Client: How does a small helical protein grip a surface where greasy side chains lie among acidic groups and backbone oxygens? Covering the grease means taking water away from its polar neighbours. My target is a dinitrogenase iron-molybdenum cofactor biosynthesis domain-containing protein from Phycisphaerales.

The target sequence: MLLRIAIPTVDGQFSPHFGKCDGLYICEFNPQTRVVVNPRIVTRPAHTKLHDLGHMLLELSVDMVLGGGMNPNTVANLESVGIDCCLGMSGKTPLDVLHNYDHNPDQERSNICPGVQNPNYQCKYDC

The starting minibinder, 63 residues long: SNYSEAEREYLRRMVRAFLRNQKARGGPITPEAFIEWFRAVSPRKYKQLGDPEALAEIFREVQ

Here is the predicted structure of the unmutated complex.
Amino acid sequence: MLLRIAIPTVDGQFSPHFGKCDGLYICEFNPQTRVVVNPRIVTRPAHTKLHDLGHMLLELSVDMVLGGGMNPNTVANLESVGIDCCLGMSGKTPLDVLHNYDHNPDQERSNICPGVQNPNYQCKYDC
Amino acid sequence: SNYSEAEREYLRRMVRAFLRNQKARGGPITPEAFIEWFRAVSPRKYKQLGDPEALAEIFREVQ
Repeated sequence: MLLRIAIPTVDGQFSPHFGKCDGLYICEFNPQTRVVVNPRIVTRPAHTKLHDLGHMLLELSVDMVLGGGMNPNTVANLESVGIDCCLGMSGKTPLDVLHNYDHNPDQERSNICPGVQNPNYQCKYDC
Repeated sequence: SNYSEAEREYLRRMVRAFLRNQKARGGPITPEAFIEWFRAVSPRKYKQLGDPEALAEIFREVQ
């Protein structure tokens, strides 16, 4: 079974902050064979807001986002449309992040956005 | 079939997401494909909710 995976990037490298990304690394991944298919970066249009980034994920038919931190409201919105968010990821490149996920996909991981603990926190980049 | 209403609604959302994405990519639209997809996308939720007969029932209900 192939899953479509999105990983936020800045200048082609993993962005630990979802809201800061300038692009999305997109691929199809088979978790049984560990084969990565059609890896590509889709550029985020300038001035797109977090809501518009969610619509972009829907248009791309994304099954899962692998991210570091994400605004909790954004997480709730993506999950309400069945886009799974696996947060607390780390790595230099998107491929590193994917391999770290695949090494232990059942691992409990925590959203690293500061707003998780303080709902009044305002991140300059909307994590 | 022992799912709470909240769990049933969550699973219906997952079926709708599966259907949306499978139709877009031309993948199989069967209960078995949904179950495999759900296990792969949400392995921790599958451990909690992964009764194959019950998942197939939810899938057919949404179809």

Consultant: Polar groups that lose water generally need replacement partners. Here the binder's first helix runs past the target's L58, S61 to D63 and S80 to G82. Its second covers target M1 and L3 and reaches D63 and D84, while its third meets the loop around D106. All structures and outcomes here come from prediction, not measurement, and real binding may differ.

Client: Each trial changes the incumbent, the best design so far. Is it correct to say that Q22→N + A24→V outperforms the starting design?

Consultant: No, it is predicted to underperform badly. In the first helix, V24 now rests on target S61, while N22 gives up a faint touch on target M1. Nearby, binder N21 loses its hydrogen bond to the target's V62 backbone, which may matter more than the added packing.

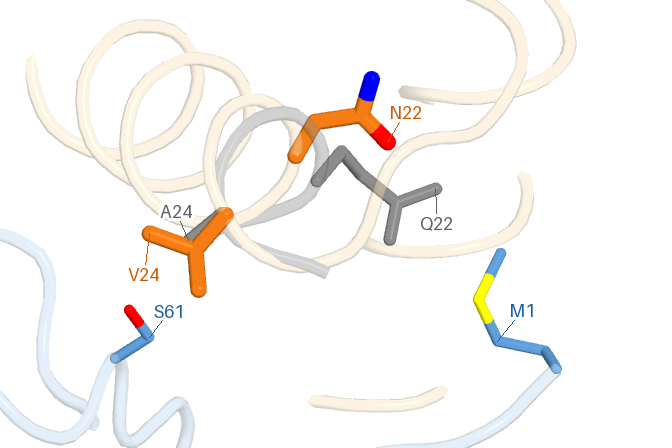
Q22→N + A24→V near target M1 and S61, with old side chains gray, new ones orange and target residues blue. In every panel, a dashed line is a polar contact in that particular model; some don't hold up in repeat predictions, and the text doesn't count them.

Client: Is F18→M + K47→R neutral for binding?

Consultant: No, it is predicted to be beneficial, and becomes the incumbent. R47, in the third helix, keeps lysine's salt bridge to target D106, and M18 has no steady target contact. Binder R25 gains a hydrogen bond to the target's S61 backbone but also approaches the like-charged R4. These contacts don't clearly explain the gain or credit either change.

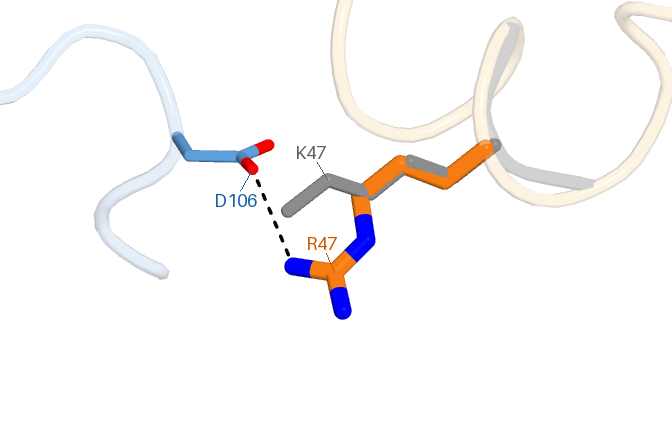
K47→R beside target D106.

Client: Would R20→A + E36→M hurt how the binder sticks?

Consultant: Yes, it is predicted to hurt severely. R20, in the first helix, lies against target L58 and hydrogen-bonds to the V81 backbone; alanine does neither. In the second helix, M36 only grazes target M1, where glutamate packed. Either loss could be responsible.

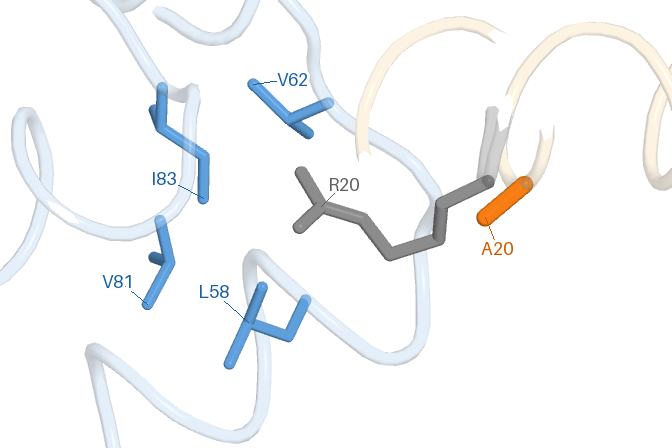
R20→A with target L58, V62, V81 and I83.

Client: If we make M14→K, do we lose affinity?

Consultant: No, we are predicted to gain it, so K14 joins M18 and R47 in the incumbent. This first-helix methionine hardly reached target G82. Lysine hydrogen-bonds to that residue's backbone and forms a salt bridge with target D84, so its charged tip probably satisfies both. Binder Q22 also settles against target M1.

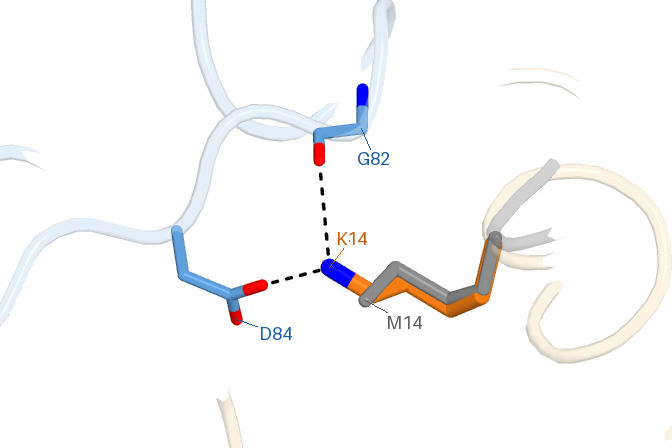
M14→K beside target G82 and D84.

Client: Does the A17→F variant bind less or more avidly than the incumbent?

Consultant: Less avidly, by prediction. A17, in the first helix, sits against target G82. The ring adds contact with target V81 and I83, but binder R20's hydrogen bond moves from the V81 backbone to that of L58. The bulk may disturb a close fit.

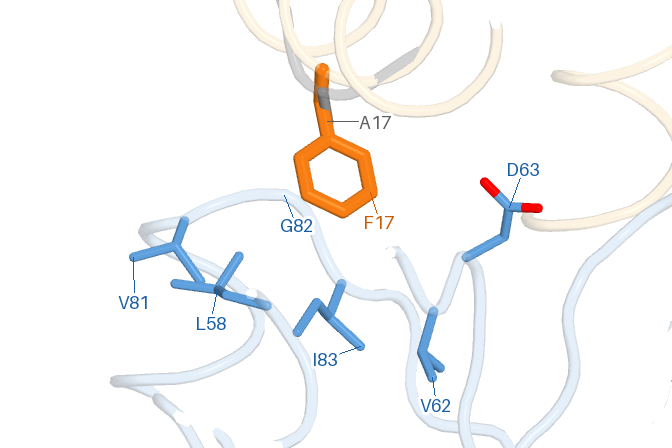
A17→F among target L58, V81, G82 and I83.

Client: Is A17→I an upgrade?

Consultant: No, a predicted downgrade. Isoleucine keeps target G82 and adds I83, with no lost contact to explain the result. Since both larger residues fall short, I infer that the helix needs a small one here to lie close.

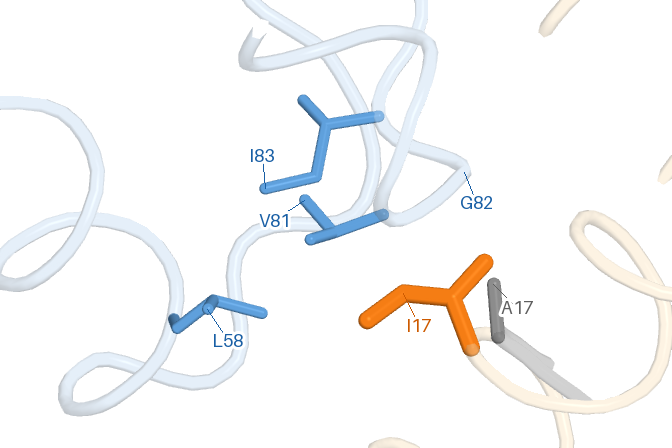
A17→I against target G82 and I83.

Client: Is it correct that K14→R outperforms the incumbent?

Consultant: No, it is expected to underperform. Arginine only brushes target G82 and D84, losing lysine's hydrogen bond and salt bridge. Charge alone seems insufficient, and lysine's compact tip probably fits between these partners better.

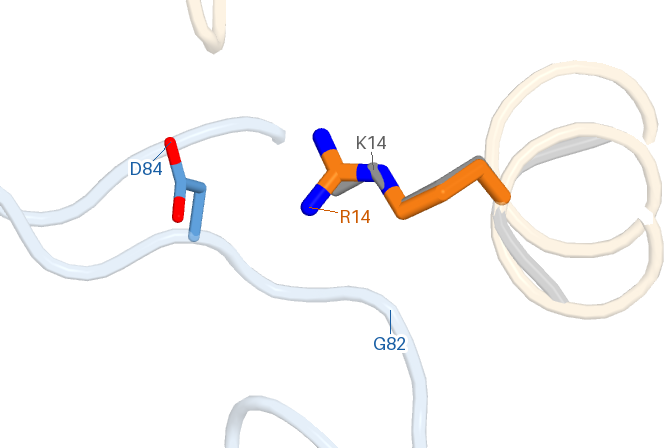
K14→R near target G82 and D84.

Client: Is R25→K + V41→H neutral?

Consultant: No, it is predicted to be very detrimental. In the incumbent, first-helix R25 pairs with target D63, and second-helix V41 nestles against target L3, M64 and D84. The variant has no reliable placement, so its contacts are unknown. A polar ring may suit that greasy spot poorly, but the changes aren't separated.

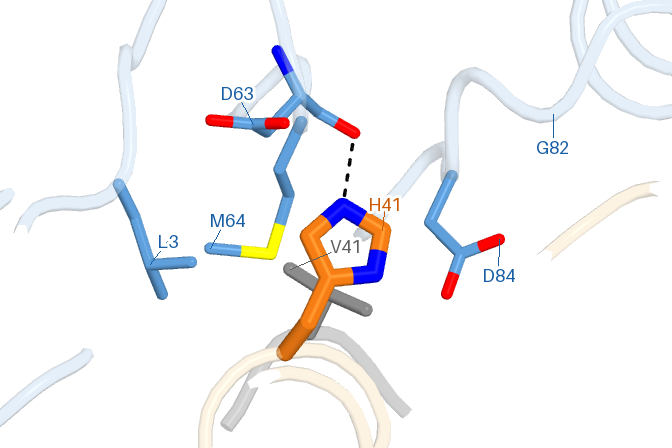
V41→H with target L3, M64 and D84.

Client: Would R20→A + P43→L hurt binding?

Consultant: Yes, the predicted damage is large. Alanine again gives up target L58 and V81. In the third helix, proline's contact with target D106 gives way to leucine's faint touch on D84. Binder N21 and E36 also lose backbone hydrogen bonds to the target, suggesting a wider disturbance.

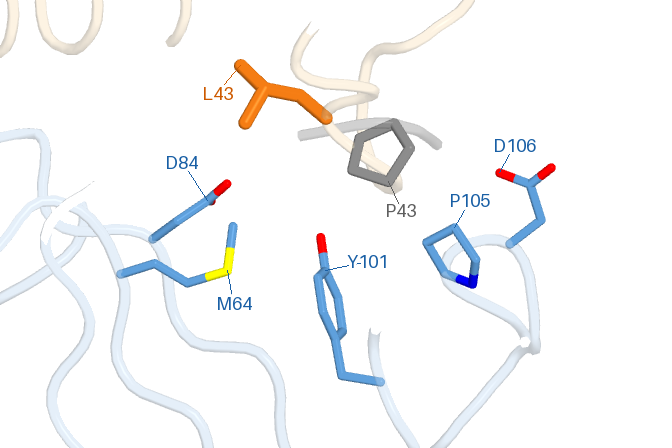
P43→L with target D84, P105 and D106.

Client: With N21→S, do we lose affinity?

Consultant: Yes, predicted affinity falls steeply. N21, in the first helix, packs against target S61 and hydrogen-bonds to both the V62 backbone and D63. Serine keeps only the D63 bond. It is probably too short to do the work of an amide, which can both donate and accept.

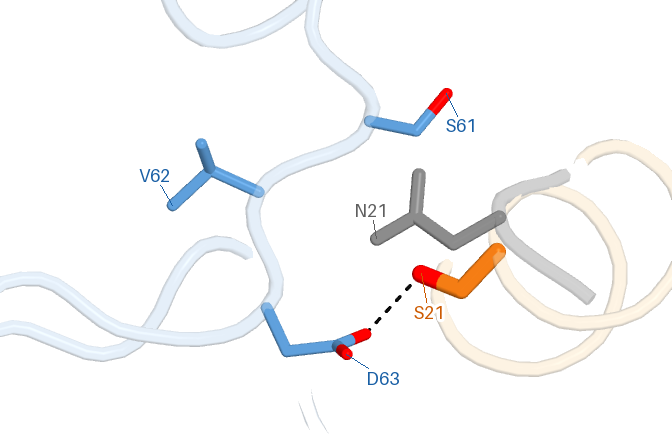
N21→S beside target S61, V62 and D63.

Client: Does M18→F + N21→K bind less or more avidly?

Consultant: Far less avidly, as modelled. The restored F18 has no steady target contact. K21 lies against target D63 and bonds to the G82 backbone, abandoning asparagine's hydrogen bonds, while binder K14 loses its own bond to G82. The two lysines may compete.

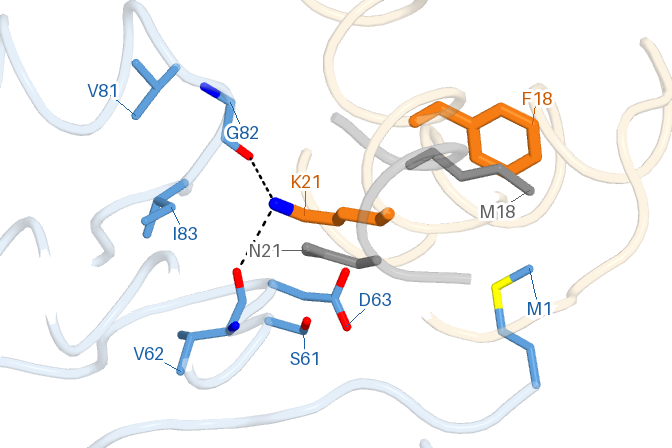
M18→F + N21→K with target M1, V62, D63 and G82.

Client: Is E36→K + P43→A an upgrade?

Consultant: No, a large predicted downgrade. E36 packs on target M1 and hydrogen-bonds to its backbone, whereas lysine scarcely reaches it. A43 likewise retains little of proline's contact with target D106. A positive charge may be unwelcome by the target's amino terminus, though either change could contribute.

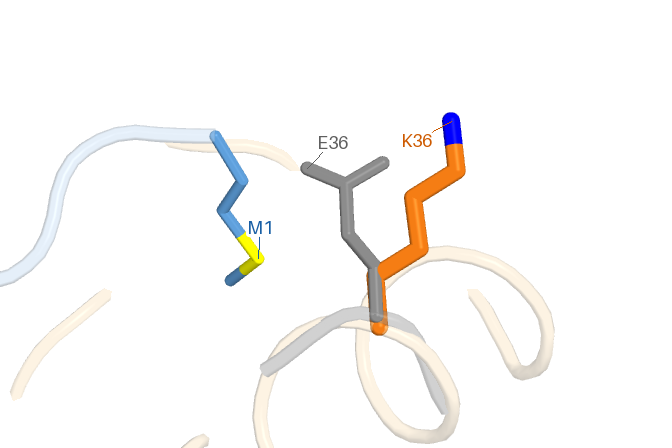
E36→K beside target M1.

Client: Would it be correct to say that N21→M + Q22→M beats the incumbent?

Consultant: No, it is predicted to do far worse, with no trustworthy docking arrangement. The incumbent's N21 bonds to target V62 and D63, and its Q22 touches target M1. Methionine cannot supply those amide hydrogen bonds, which is a plausible but unconfirmed cause.

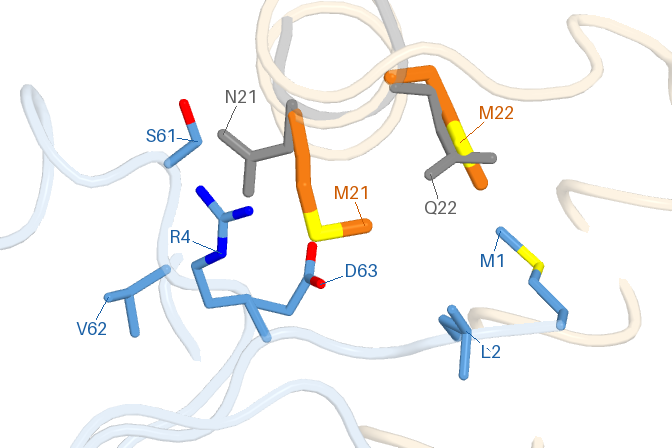
N21→M + Q22→M laid onto the incumbent's pose, near target M1, S61, V62 and D63.

Client: Is R44→L a neutral change?

Consultant: Yes, about neutral in the prediction, and the incumbent keeps R44. Both side chains rest against target E108 from the third helix. Arginine makes no salt bridge there, so its hydrocarbon stretch may be all that is used.

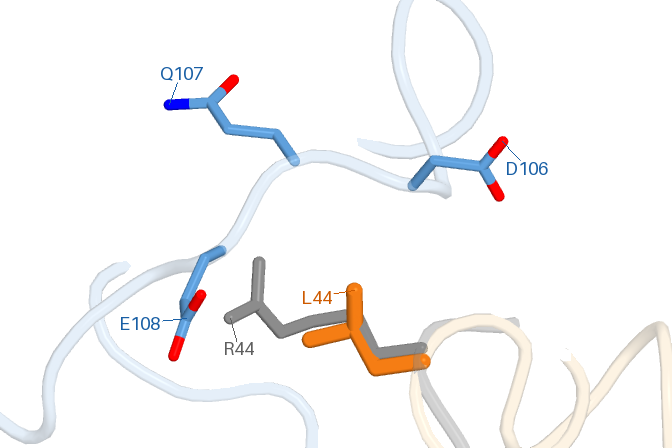
R44→L near target D106, Q107 and E108.

Client: Would R13→N + W37→V hurt?

Consultant: Yes, it is expected to hurt greatly. At position 13 in the first helix, packing on target S80 becomes a hydrogen bond to its backbone. W37, in the second helix, covers target M1 and D63 and donates a hydrogen bond to the latter; valine keeps only M1. I suspect the lost ring, though it isn't tested alone.

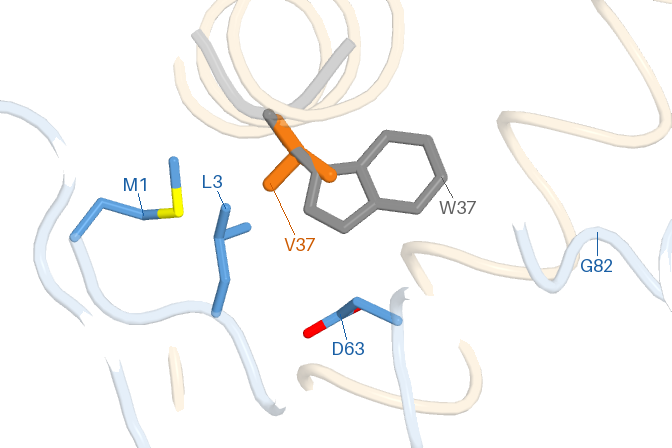
W37→V with target M1, L3 and D63.

Client: If we make R20→S + V41→I, does affinity drop?

Consultant: Yes, sharply, according to the prediction. Serine loses arginine's hold on target L58 and V81. I41 keeps target L3 and D84 but loses M64, despite being larger. Shortening R20 again accompanies a poor result, though always with a second change.

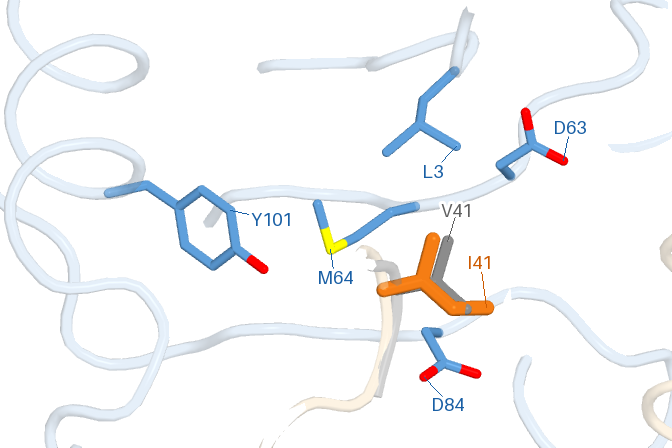
V41→I with target L3, M64 and D84.

Client: Does R25→K + A33→I bind less or more avidly?

Consultant: It is predicted to bind less avidly. K25 keeps the salt bridge to target D63 but switches its backbone partner from S61 to L2. I33, in the second helix, packs on target M1, which alanine hardly touched, while binder Q22 and E36 lose that residue. Isoleucine may be displacing useful neighbours.

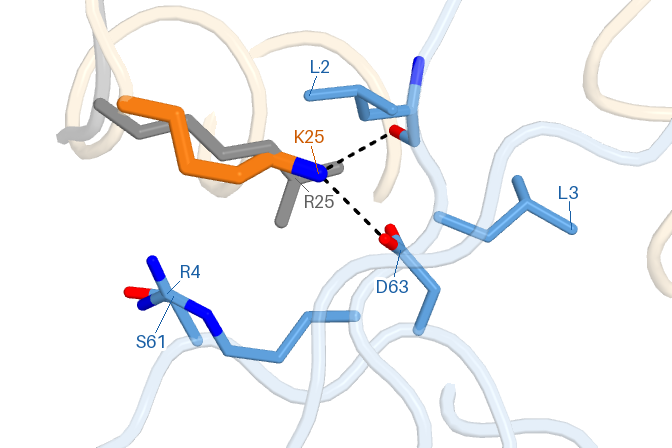
R25→K with target L2, R4, S61 and D63.

Client: Is N21→T + W37→R an upgrade?

Consultant: No, the prediction is a major downgrade. Threonine loses asparagine's hydrogen bonds and just skims target D63. R37 forms a salt bridge with D63 but gives up tryptophan's packing there and on target M1. The new charge pair apparently cannot repay those losses.

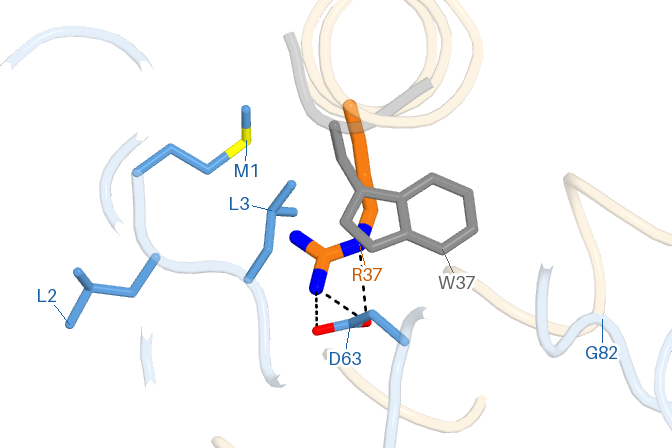
W37→R with target M1, L3 and D63.

Client: Is it correct to say that Y10→G outperforms the incumbent?

Consultant: No, it is predicted to underperform by a wide margin. Neither residue steadily touches the target, yet the binder shifts, and its K14 leaves target G82 and D84 for E79. Glycine favors helices poorly and removes the ring, so it may weaken the first helix's support.

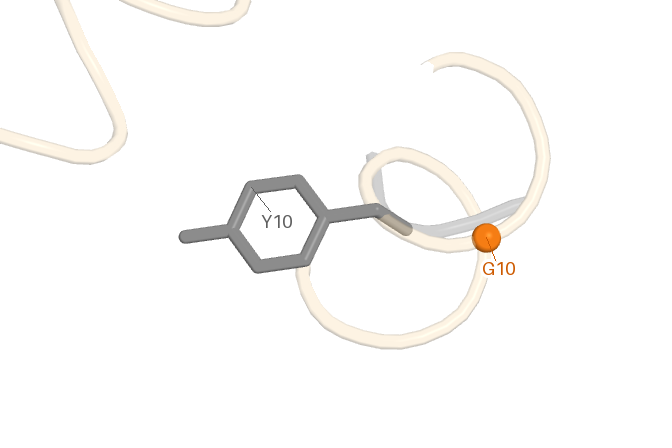
Y10→G, with the old binder laid onto the new pose and no target residue close enough to draw.

Client: Which design comes out best overall?

Consultant: The one carrying M14→K + F18→M + K47→R. It is predicted to bind far better than the start, with a confidently modelled interface.

Its sequence: SNYSEAEREYLRRKVRAMLRNQKARGGPITPEAFIEWFRAVSPRKYRQLGDPEALAEIFREVQ

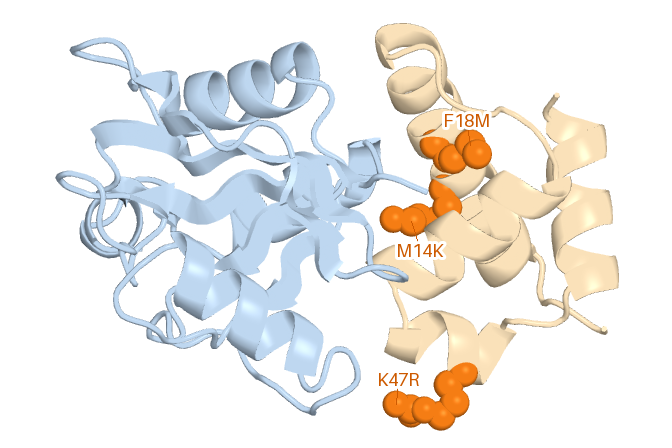
The whole final complex, with the target pale blue, the binder pale orange and side chains that differ from the start as orange spheres.

Client: So what does this target want from a binder?

Consultant: The predictions favor polar groups of the right reach, set among close packing. The clearest cases are on the binder's first helix: lysine at 14 for target G82 and D84, a small alanine at 17 against G82, and asparagine at 21 for V62 and D63.

Paired changes suggest, less firmly, keeping binder R20 for target L58 and V81, R25 for D63, E36 for M1, W37 for M1 and D63, and V41 for L3 and M64. Binder P43 and R47 meet target D106, while position 44 tolerates leucine as well as arginine.

The predictions argue against bulk at binder position 17, replacing N21, assuming that lysine and arginine are interchangeable, and putting glycine at position 10, even though it lies outside the interface. An added contact is favored only if the binder's existing fit seems to survive it.